The site on this DUF551 domain-containing protein from Mucilaginibacter posed a problem of mixed chemistry: a helix displaying aromatic and small nonpolar side chains among charged ones, with more acidic groups on the neighboring strands and loops. A binder had to cover the greasy surface while accommodating the polar groups around it.

Target sequence: MNWISIKDKLPAEHEPVLVLMTTEEDDHIKFNNMQVAYHAGNQWIGKDTGLREVSHWLPLPPAPKAPKDKHFEAVKFASDTVMSHYVPADTHAQSFSFEITVEGKQHTAYYEKDADGYWDFTKYTQ

Starting 77-residue minibinder: SPPRYSARVFERLMEALEQIEDPELFRELFELFRRHFREAREGMGDPEARAAFRRFVALLERKARELGVDLDFSEFQ

Co-folded model of the target and the binder:
């Protein structure tokens, strides 16, 4: 991964990036010449105000994803596949549940009606 | 009330499917969906639902290739 010179290319406006500022000759505190900033209106804007002497930038790495519970996602998929069989005929109902077997284990899947009237999977129990 | 199968349902199915990496589990979930595909088709009067369904089938095919699972997709024509 290589620093990108501002003379060669600028990032999209308002996109947070890591910037390298022109350093003074004192090199014992290297952290002071890098921070997260964005470019807009011909300025580099850091934490509170405009930055001076930005020379280079890098894209930020993507944030690490939180690990997803793969069994939860499997139960959700299976439940969403079949839930139409279990939707109550009563149009005033706000919730329902049903049993489903996934990976050889029985679960109770729970659904609640959202503000727009769609049924959403909320949880399961074993 | 909203249709039982909609673009929203297919988008949730696709989101969950991206997390499935076990070939045997993928086959189990595929078979479950295949048995119920008639109801998925009932939601396809809506153009958004039809587009989401086609993207969902494409994702199923991609996952099958990635996981090395040989499945029959002819019913989803």
């Amino acid at each position: 991964m290589n620093w990108i010179s501002i003379k060669d290319k600028l990032p999209a406006e308002h996109e947070p990036v890591l910037v390298l500022m022109t350093t003074e000759e004192d090199d014992h505190i290297k952290f002071n010449n890098m921070q997260v900033a964005y470019h807009a209106g011909n300025q580099w804007i850091g934490k509170d105000t405009g930055l001076r002497e930005v020379s280079h930038w890098l894209p930020l790495p993507p944030a690490p994803k939180a690990p997803k519970d793969k069994h939860f996602e499997a139960v959700k998929f299976a439940s969403d596949t079949v839930m139409s069989h279990y939707v109550p005929a009563d149009t005033h109902a706000q919730s329902f549940s049903f049993e489903i077997t996934v990976e050889g284990k029985q679960h109770t899947a729970y659904y609640e009606k959202d503000a727009d009237g769609y049924w959403d999977f909320t949880k399961y129990t074993q | 009330s909203p249709p039982r199968y909609s673009a929203r349902v297919f988008e949730r199915l696709m989101e969950a499917l991206e997390q499935i990496e076990d070939p045997e589990l993928f086959r189990e979930l595929f078979e479950l969906f295949r048995r119920h595909f008639r109801e998925a088709r009932e939601g396809m009067g809506d153009p958004e639902a039809r587009a989401a369904f086609r993207r969902f089938v494409a994702l199923l095919e991609r996952k099958a290739r990635e996981l090395g699972v040989d499945l029959d997709f002819s019913e989803f024509q």

All structures and effects on binding here were a model's predictions, presumably reasonable but never measured. The starting design, which served as the first lead, laid its first two helices against target residues Lys70 to His85. Each mutant was built on the current lead and compared with it.

Our calculations indicated that Leu13→Tyr/Glu39→Lys strongly disfavored complex formation. In the binder's first helix, Tyr13 touched target Phe77 and Asp80 as leucine had, so its bulk found no new partner. In the second helix, Lys39 gave up glutamate's hydrogen bonds to target Ser84 and His85. Binder Arg8 also lost its salt bridges.

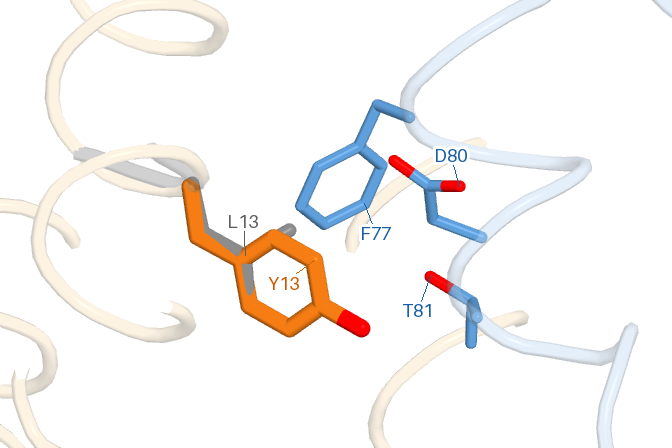
Leu13→Tyr beside target Phe77, Asp80 and Thr81, with the old side chain gray, the new one orange and target residues blue. Here and below, any dashes link polar atoms that lie close in one sampled model; the description keeps to bonds found in a majority of the models.

In terms of predicted binding, Ser6→Asp/Arg8→Glu/Gln19→Met made the binder far inferior to the current lead. Arg8 had paired with target Asp114 and Asp120, whereas Glu8 put a negative charge near Asp120, a likely source of repulsion. Met19 kept glutamine's contacts with target Lys68 and Glu73, and loop position 6 had no steady partner either way.

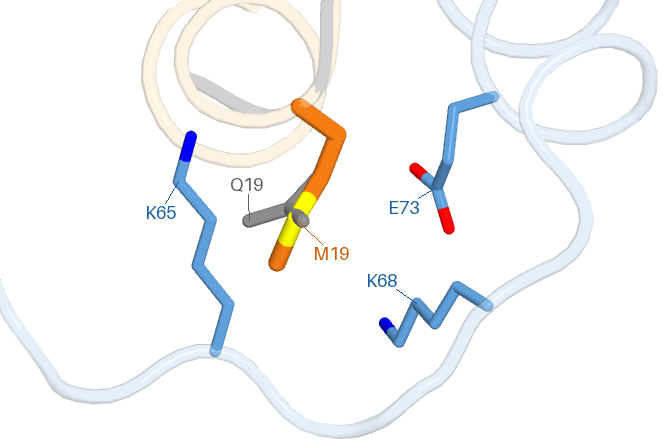
Gln19→Met near target Lys65, Lys68 and Glu73.

As I read the predictions, Leu13→Tyr/Glu28→Asp was a large loss for binding. The shorter Asp28 dropped a hydrogen bond to the backbone of target Glu103, and binder Arg12 let go of target Asp80 and Trp119. Two poor results with Tyr13 suggested crowding there, although it was never tested alone.

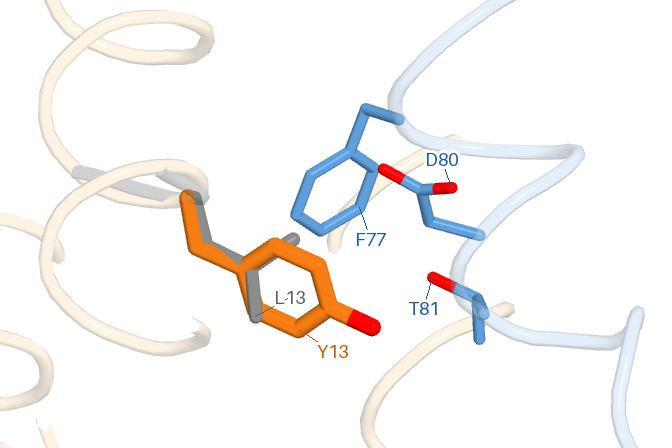
Leu13→Tyr with target Phe77, Asp80 and Thr81.

For the Glu15→Gln/Gln19→Leu/Ile20→Val mutant, modelled binding deteriorated sharply. Glu15 had only grazed the target, and Leu19 retained glutamine's partners. In the loop after the first helix, however, Val20 lost isoleucine's contact with target Ala74, and the salt bridge from binder Glu21 to target Lys70 disappeared. A shorter side chain may have loosened this corner.

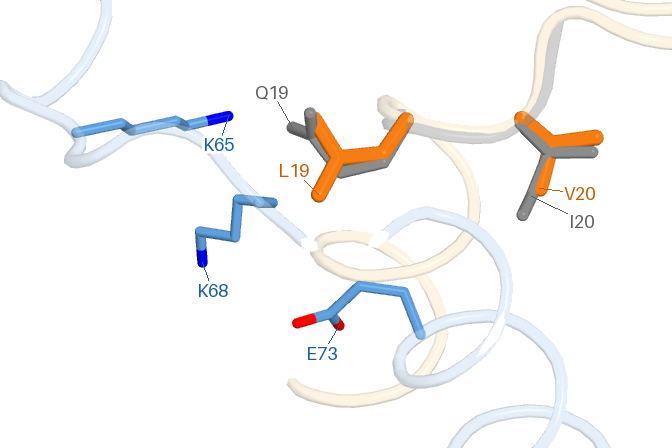
Gln19→Leu/Ile20→Val near target Lys65, Lys68 and Glu73.

The calculations indicated that Tyr5→Trp/Ala16→Ser favored complex formation, and this mutant became the current lead. Ser16, in the first helix, kept alanine's packing against target Glu73 and Phe77 and added a hydrogen bond to Glu73, a sensible use of a small hydroxyl beside a carboxylate. Trp5 lost tyrosine's hydrogen bond to the backbone of target Thr81 and merely brushed that residue. Neither edit was tested separately.

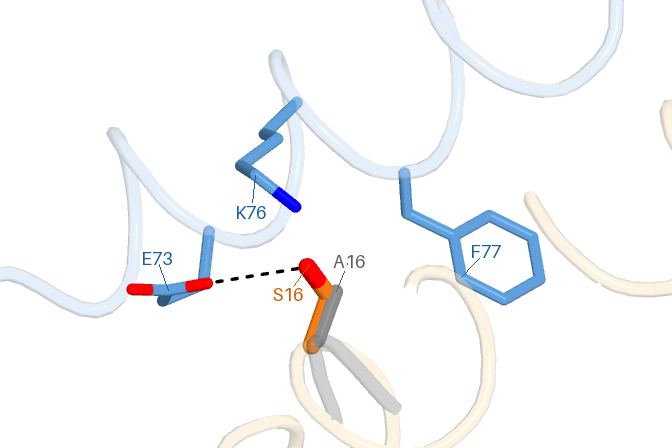
Ala16→Ser beside target Glu73, Lys76 and Phe77.

Ser16→Met/Glu21→Gln was expected to leave the binder far inferior to the current lead. Methionine traded the bond to target Glu73 for packing against Lys76 and Asp80, while neutral Gln21 lost the salt bridge to target Lys70. Binder Leu32 and His36 also came away from target Thr81, perhaps because the longer side chain pried at the interface.

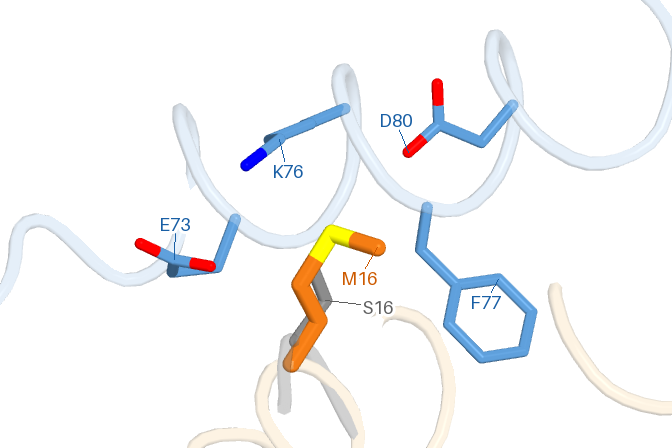
Ser16→Met among target Glu73, Lys76, Phe77 and Asp80.

On my reading of the model, Leu32→His/Arg62→Tyr made little difference to binding. In the second helix, His32 still covered target Ala78 and Thr81, and a hydrogen bond to the Ala78 backbone possibly offset its lost contact with Val82. Position 62, in the third helix, only skimmed the target with either side chain.

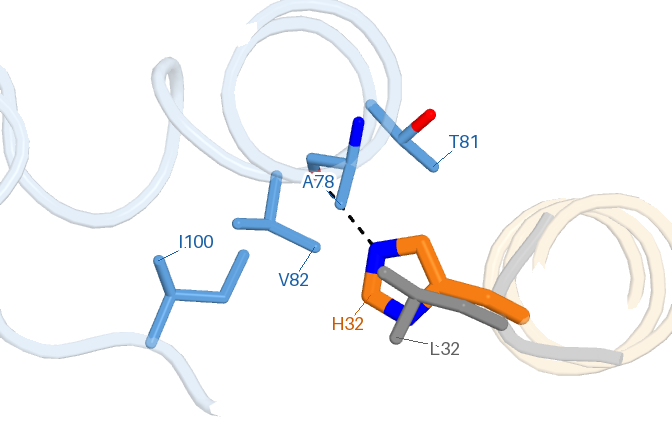
Leu32→His near target Ala78, Thr81 and Val82.

For His36→Gln/Phe56→Leu, predicted binding persisted essentially unchanged. Gln36 preserved packing on target Thr81 and Val82 and hydrogen-bonded to His85. Leu56 no longer reached target Phe77 from the third helix, but binder Phe33 picked up that contact, which may have compensated.

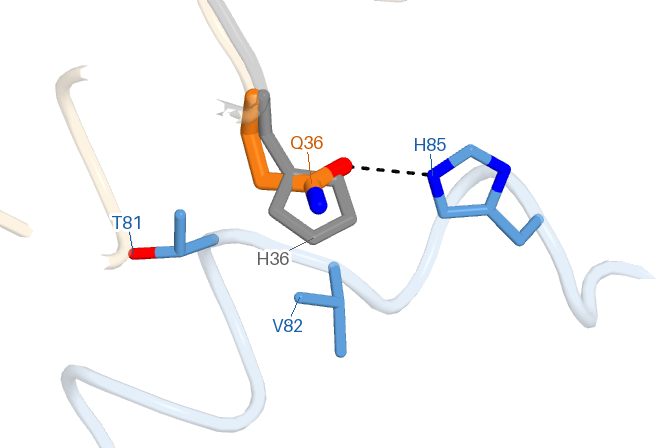
His36→Gln beside target Thr81, Val82 and His85.

Our calculations showed Leu25→Arg/Arg54→Asn disfavoring complex formation. Arg25, in the second helix, still touched target Ala74 and gained a salt bridge to Glu103, while position 54 kept its contact with target His14. These contacts did not explain the decline, though an exposed ion pair can be a poor trade for nonpolar packing.

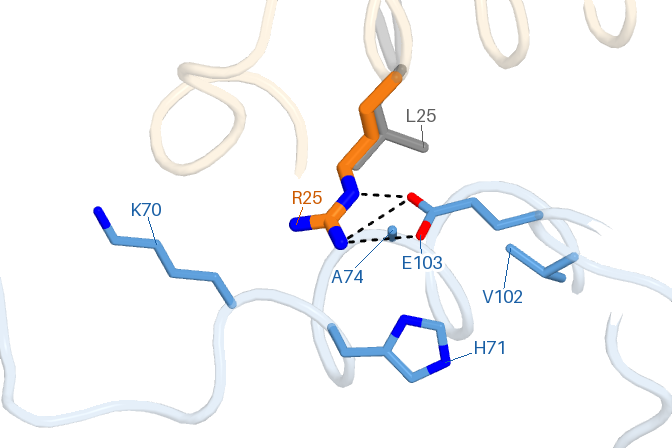
Leu25→Arg near target Ala74, Val102 and Glu103.

In modelled binding, Ser16→Gln/Leu17→Gly fell far below the current lead. Gln16 exchanged its hydrogen bond to target Glu73 for bonds to Asp80 and the Phe77 backbone. Gly17 surrendered nearly all of leucine's packing on that phenylalanine, and glycine also tends to destabilize helices. The new hydrogen bonds apparently could not make up the difference.

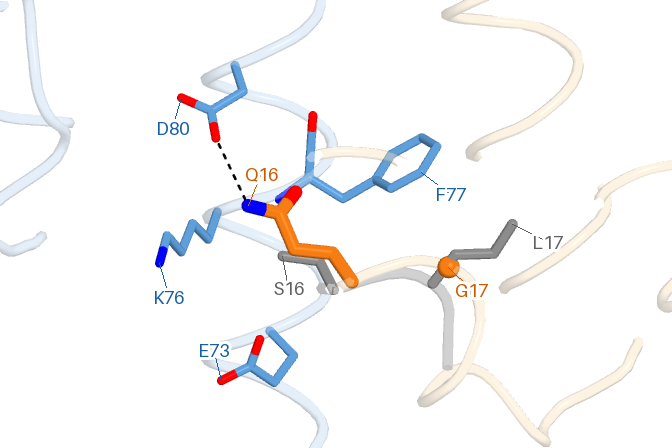
Ser16→Gln/Leu17→Gly facing target Glu73, Lys76, Phe77 and Asp80.

I read Trp5→Tyr/Ser16→Ala/Phe76→Leu as a predicted loss for binding. Tyr5 recovered its bond to the backbone of target Thr81, but Ala16 lost hold of target Glu73. Binder position 76 had no steady contact before or after. The result supported keeping the Trp5 and Ser16 pair without apportioning credit.

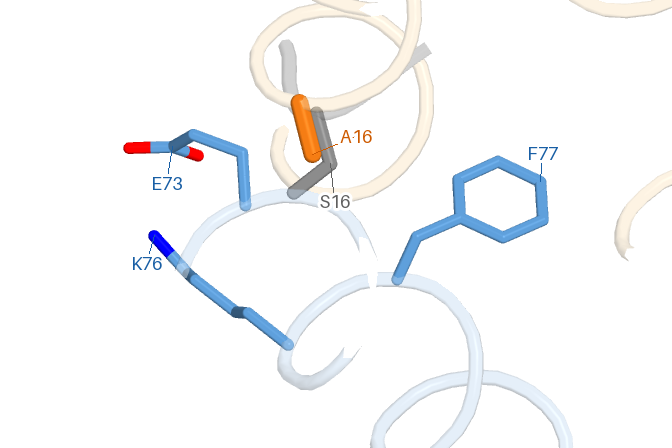
Ser16→Ala beside target Glu73, Lys76 and Phe77.

For the Glu21→Asp/Gly45→Asn mutant, computed binding stayed about the same. Asp21 maintained the salt bridge to target Lys70, suggesting that charge mattered more than length in this loop. Position 45, in another loop, remained clear of the target.

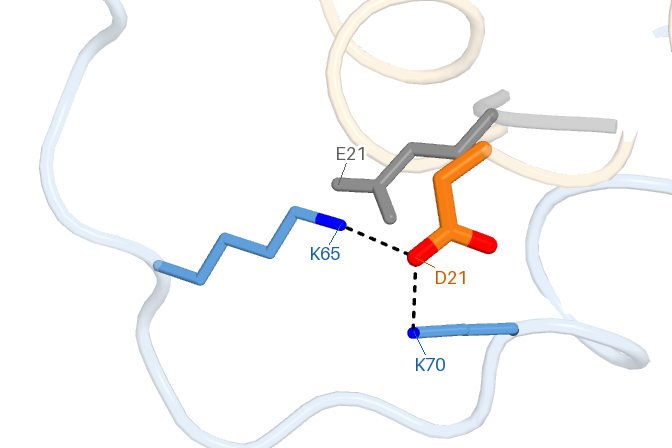
Glu21→Asp near target Lys65 and Lys70.

The calculations indicated that Arg12→Ser/Gln19→Gly/Leu32→Gln disfavored complex formation. Ser12 replaced a salt bridge to target Asp120 with hydrogen bonds to Lys76 and Asp80. Gly19 shed its packing on target Lys68 and Glu73. Gln32 bonded to the backbone of target Ala78 as histidine had, but covered neither Thr81 nor Val82. Any of these losses could have contributed.

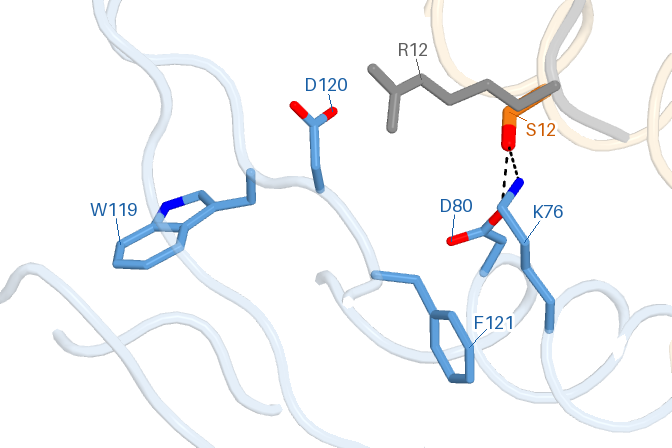
Arg12→Ser near target Lys76, Asp80, Trp119 and Asp120.

In terms of expected binding, Arg4→Ile/Arg8→Gln put the binder on par with the current lead. In the N-terminal loop, Arg4 had rested on target Ser84 and His85, whereas Ile4 lay against Met83, Ser84 and Val87. Gln8 kept touching target Tyr118 but lost both salt bridges. Either the new nonpolar packing compensated, or those bridges contributed little.

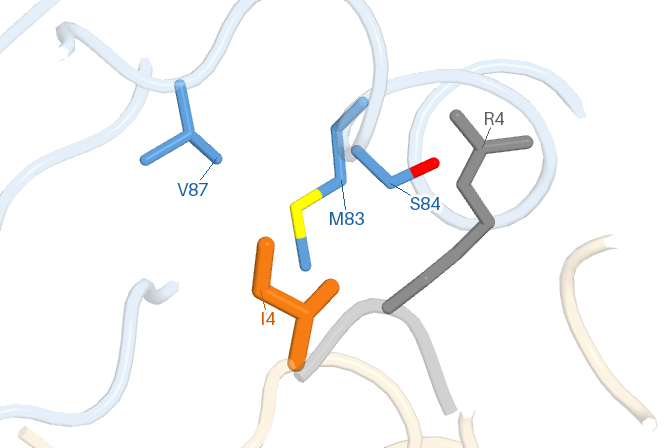
Arg4→Ile against target Met83, Ser84 and Val87.

As I interpreted the predictions, Arg4→Leu/Val9→His/Gly45→Thr was a gain for binding, and it became the current lead. Leu4 packed on target Ser84 and Val87, this time with binder Arg8 retained. Val9 had scarcely reached target Asp80, but His9 packed against Asp80 and Met83 and hydrogen-bonded to the Asp80 backbone. Binder Pro2 and Trp5 also settled onto the target, while Thr45 made no steady contact. Fuller coverage at this end plausibly explained the gain.

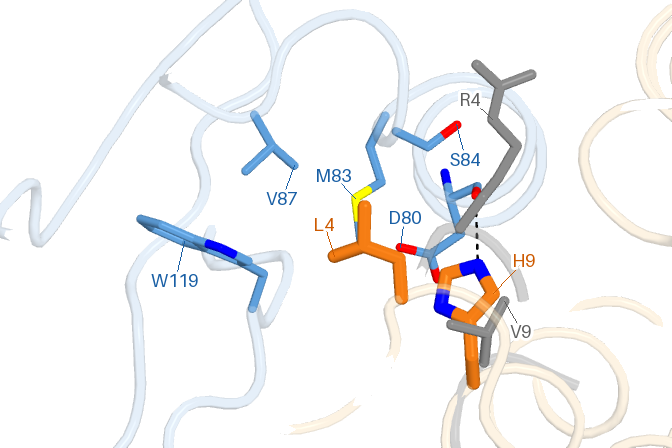
Arg4→Leu/Val9→His near target Asp80, Met83, Ser84 and Val87.

For Glu21→Lys/Leu29→Asn/Phe56→Ile, predicted binding deteriorated. Lys21 could not pair with target Lys70. Asn29 lost leucine's contact with target Ala78 and set a polar amide against Ala74 and Phe77, probably a poor match. Ile56 hardly reached Phe77, although that contact had seemed dispensable with Leu56.

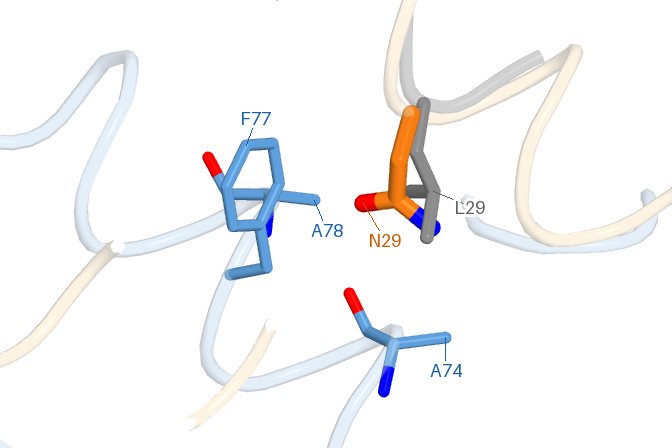
Leu29→Asn facing target Ala74, Phe77 and Ala78.

Our calculations indicated that Ser16→His/Ile20→Ser/Glu39→Lys disfavored complex formation. His16 hydrogen-bonded to both target Glu73 and Asp80, but Ser20 left target Ala74, and Lys39 touched target His85 without glutamate's hydrogen bond. Those losses, or the extra bulk at position 16, may have outweighed the added bond.

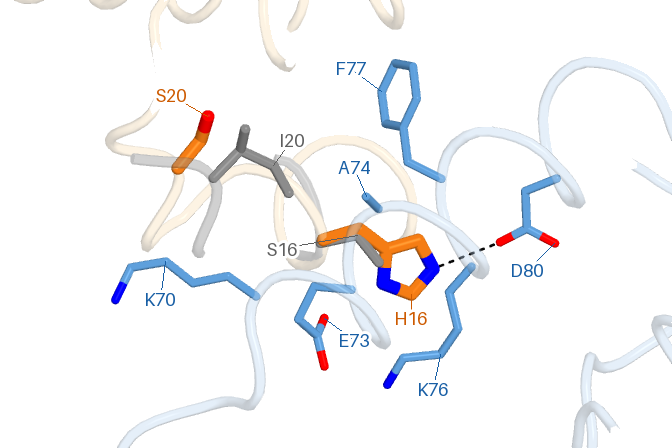
Ser16→His/Ile20→Ser near target Glu73, Ala74, Phe77 and Asp80.

The best design overall carried Arg4→Leu/Tyr5→Trp/Val9→His/Ala16→Ser/Gly45→Thr. It was predicted to bind far better than the starting design, through a confidently modelled interface.

Final sequence: SPPLWSARHFERLMESLEQIEDPELFRELFELFRRHFREAREGMTDPEARAAFRRFVALLERKARELGVDLDFSEFQ

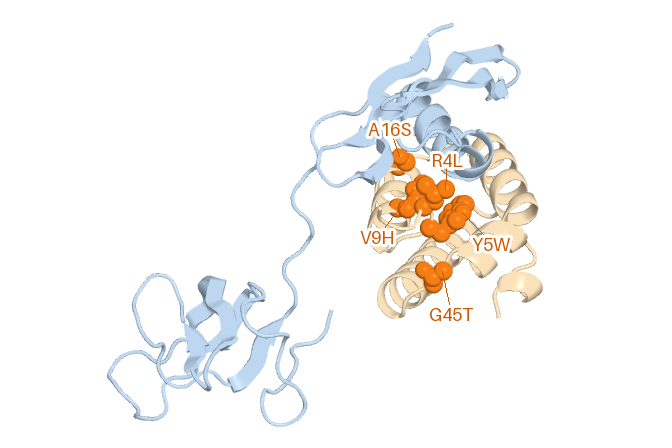
The final complex, with the target pale blue, the binder pale orange and side chains that differ from the start shown as orange spheres.

Taken together, the predictions favored nonpolar cover over target Ala74, Phe77, Ala78 and Thr81, supplied by binder Leu13, Leu17, Ile20, Leu25, Leu29, Leu32 and Phe33. They also favored extending that cover toward target Met83 and Val87 with Leu4 and His9, and keeping a small serine at 16, beside target Glu73, together with Trp5. Around the rim, the preferred designs had an acid at binder position 21 for target Lys70, Arg12 for Asp120, and Glu28 and Glu39 as hydrogen-bond partners for Glu103 and His85. Arg8 suited the target's aspartates, although glutamine was tolerated there alongside Ile4. Binder positions 32, 36 and 56 also allowed some variation.

Because edits always came in groups, the warnings remained inferences. The predictions argued against tyrosine at binder position 13, large side chains at 16, smaller ones at 17 and 20, polar ones at 25 and 29, an acid at 8, lysine at 39, and removal of the negative charge at 21. New hydrogen bonds or salt bridges seldom appeared to repay the loss of existing packing.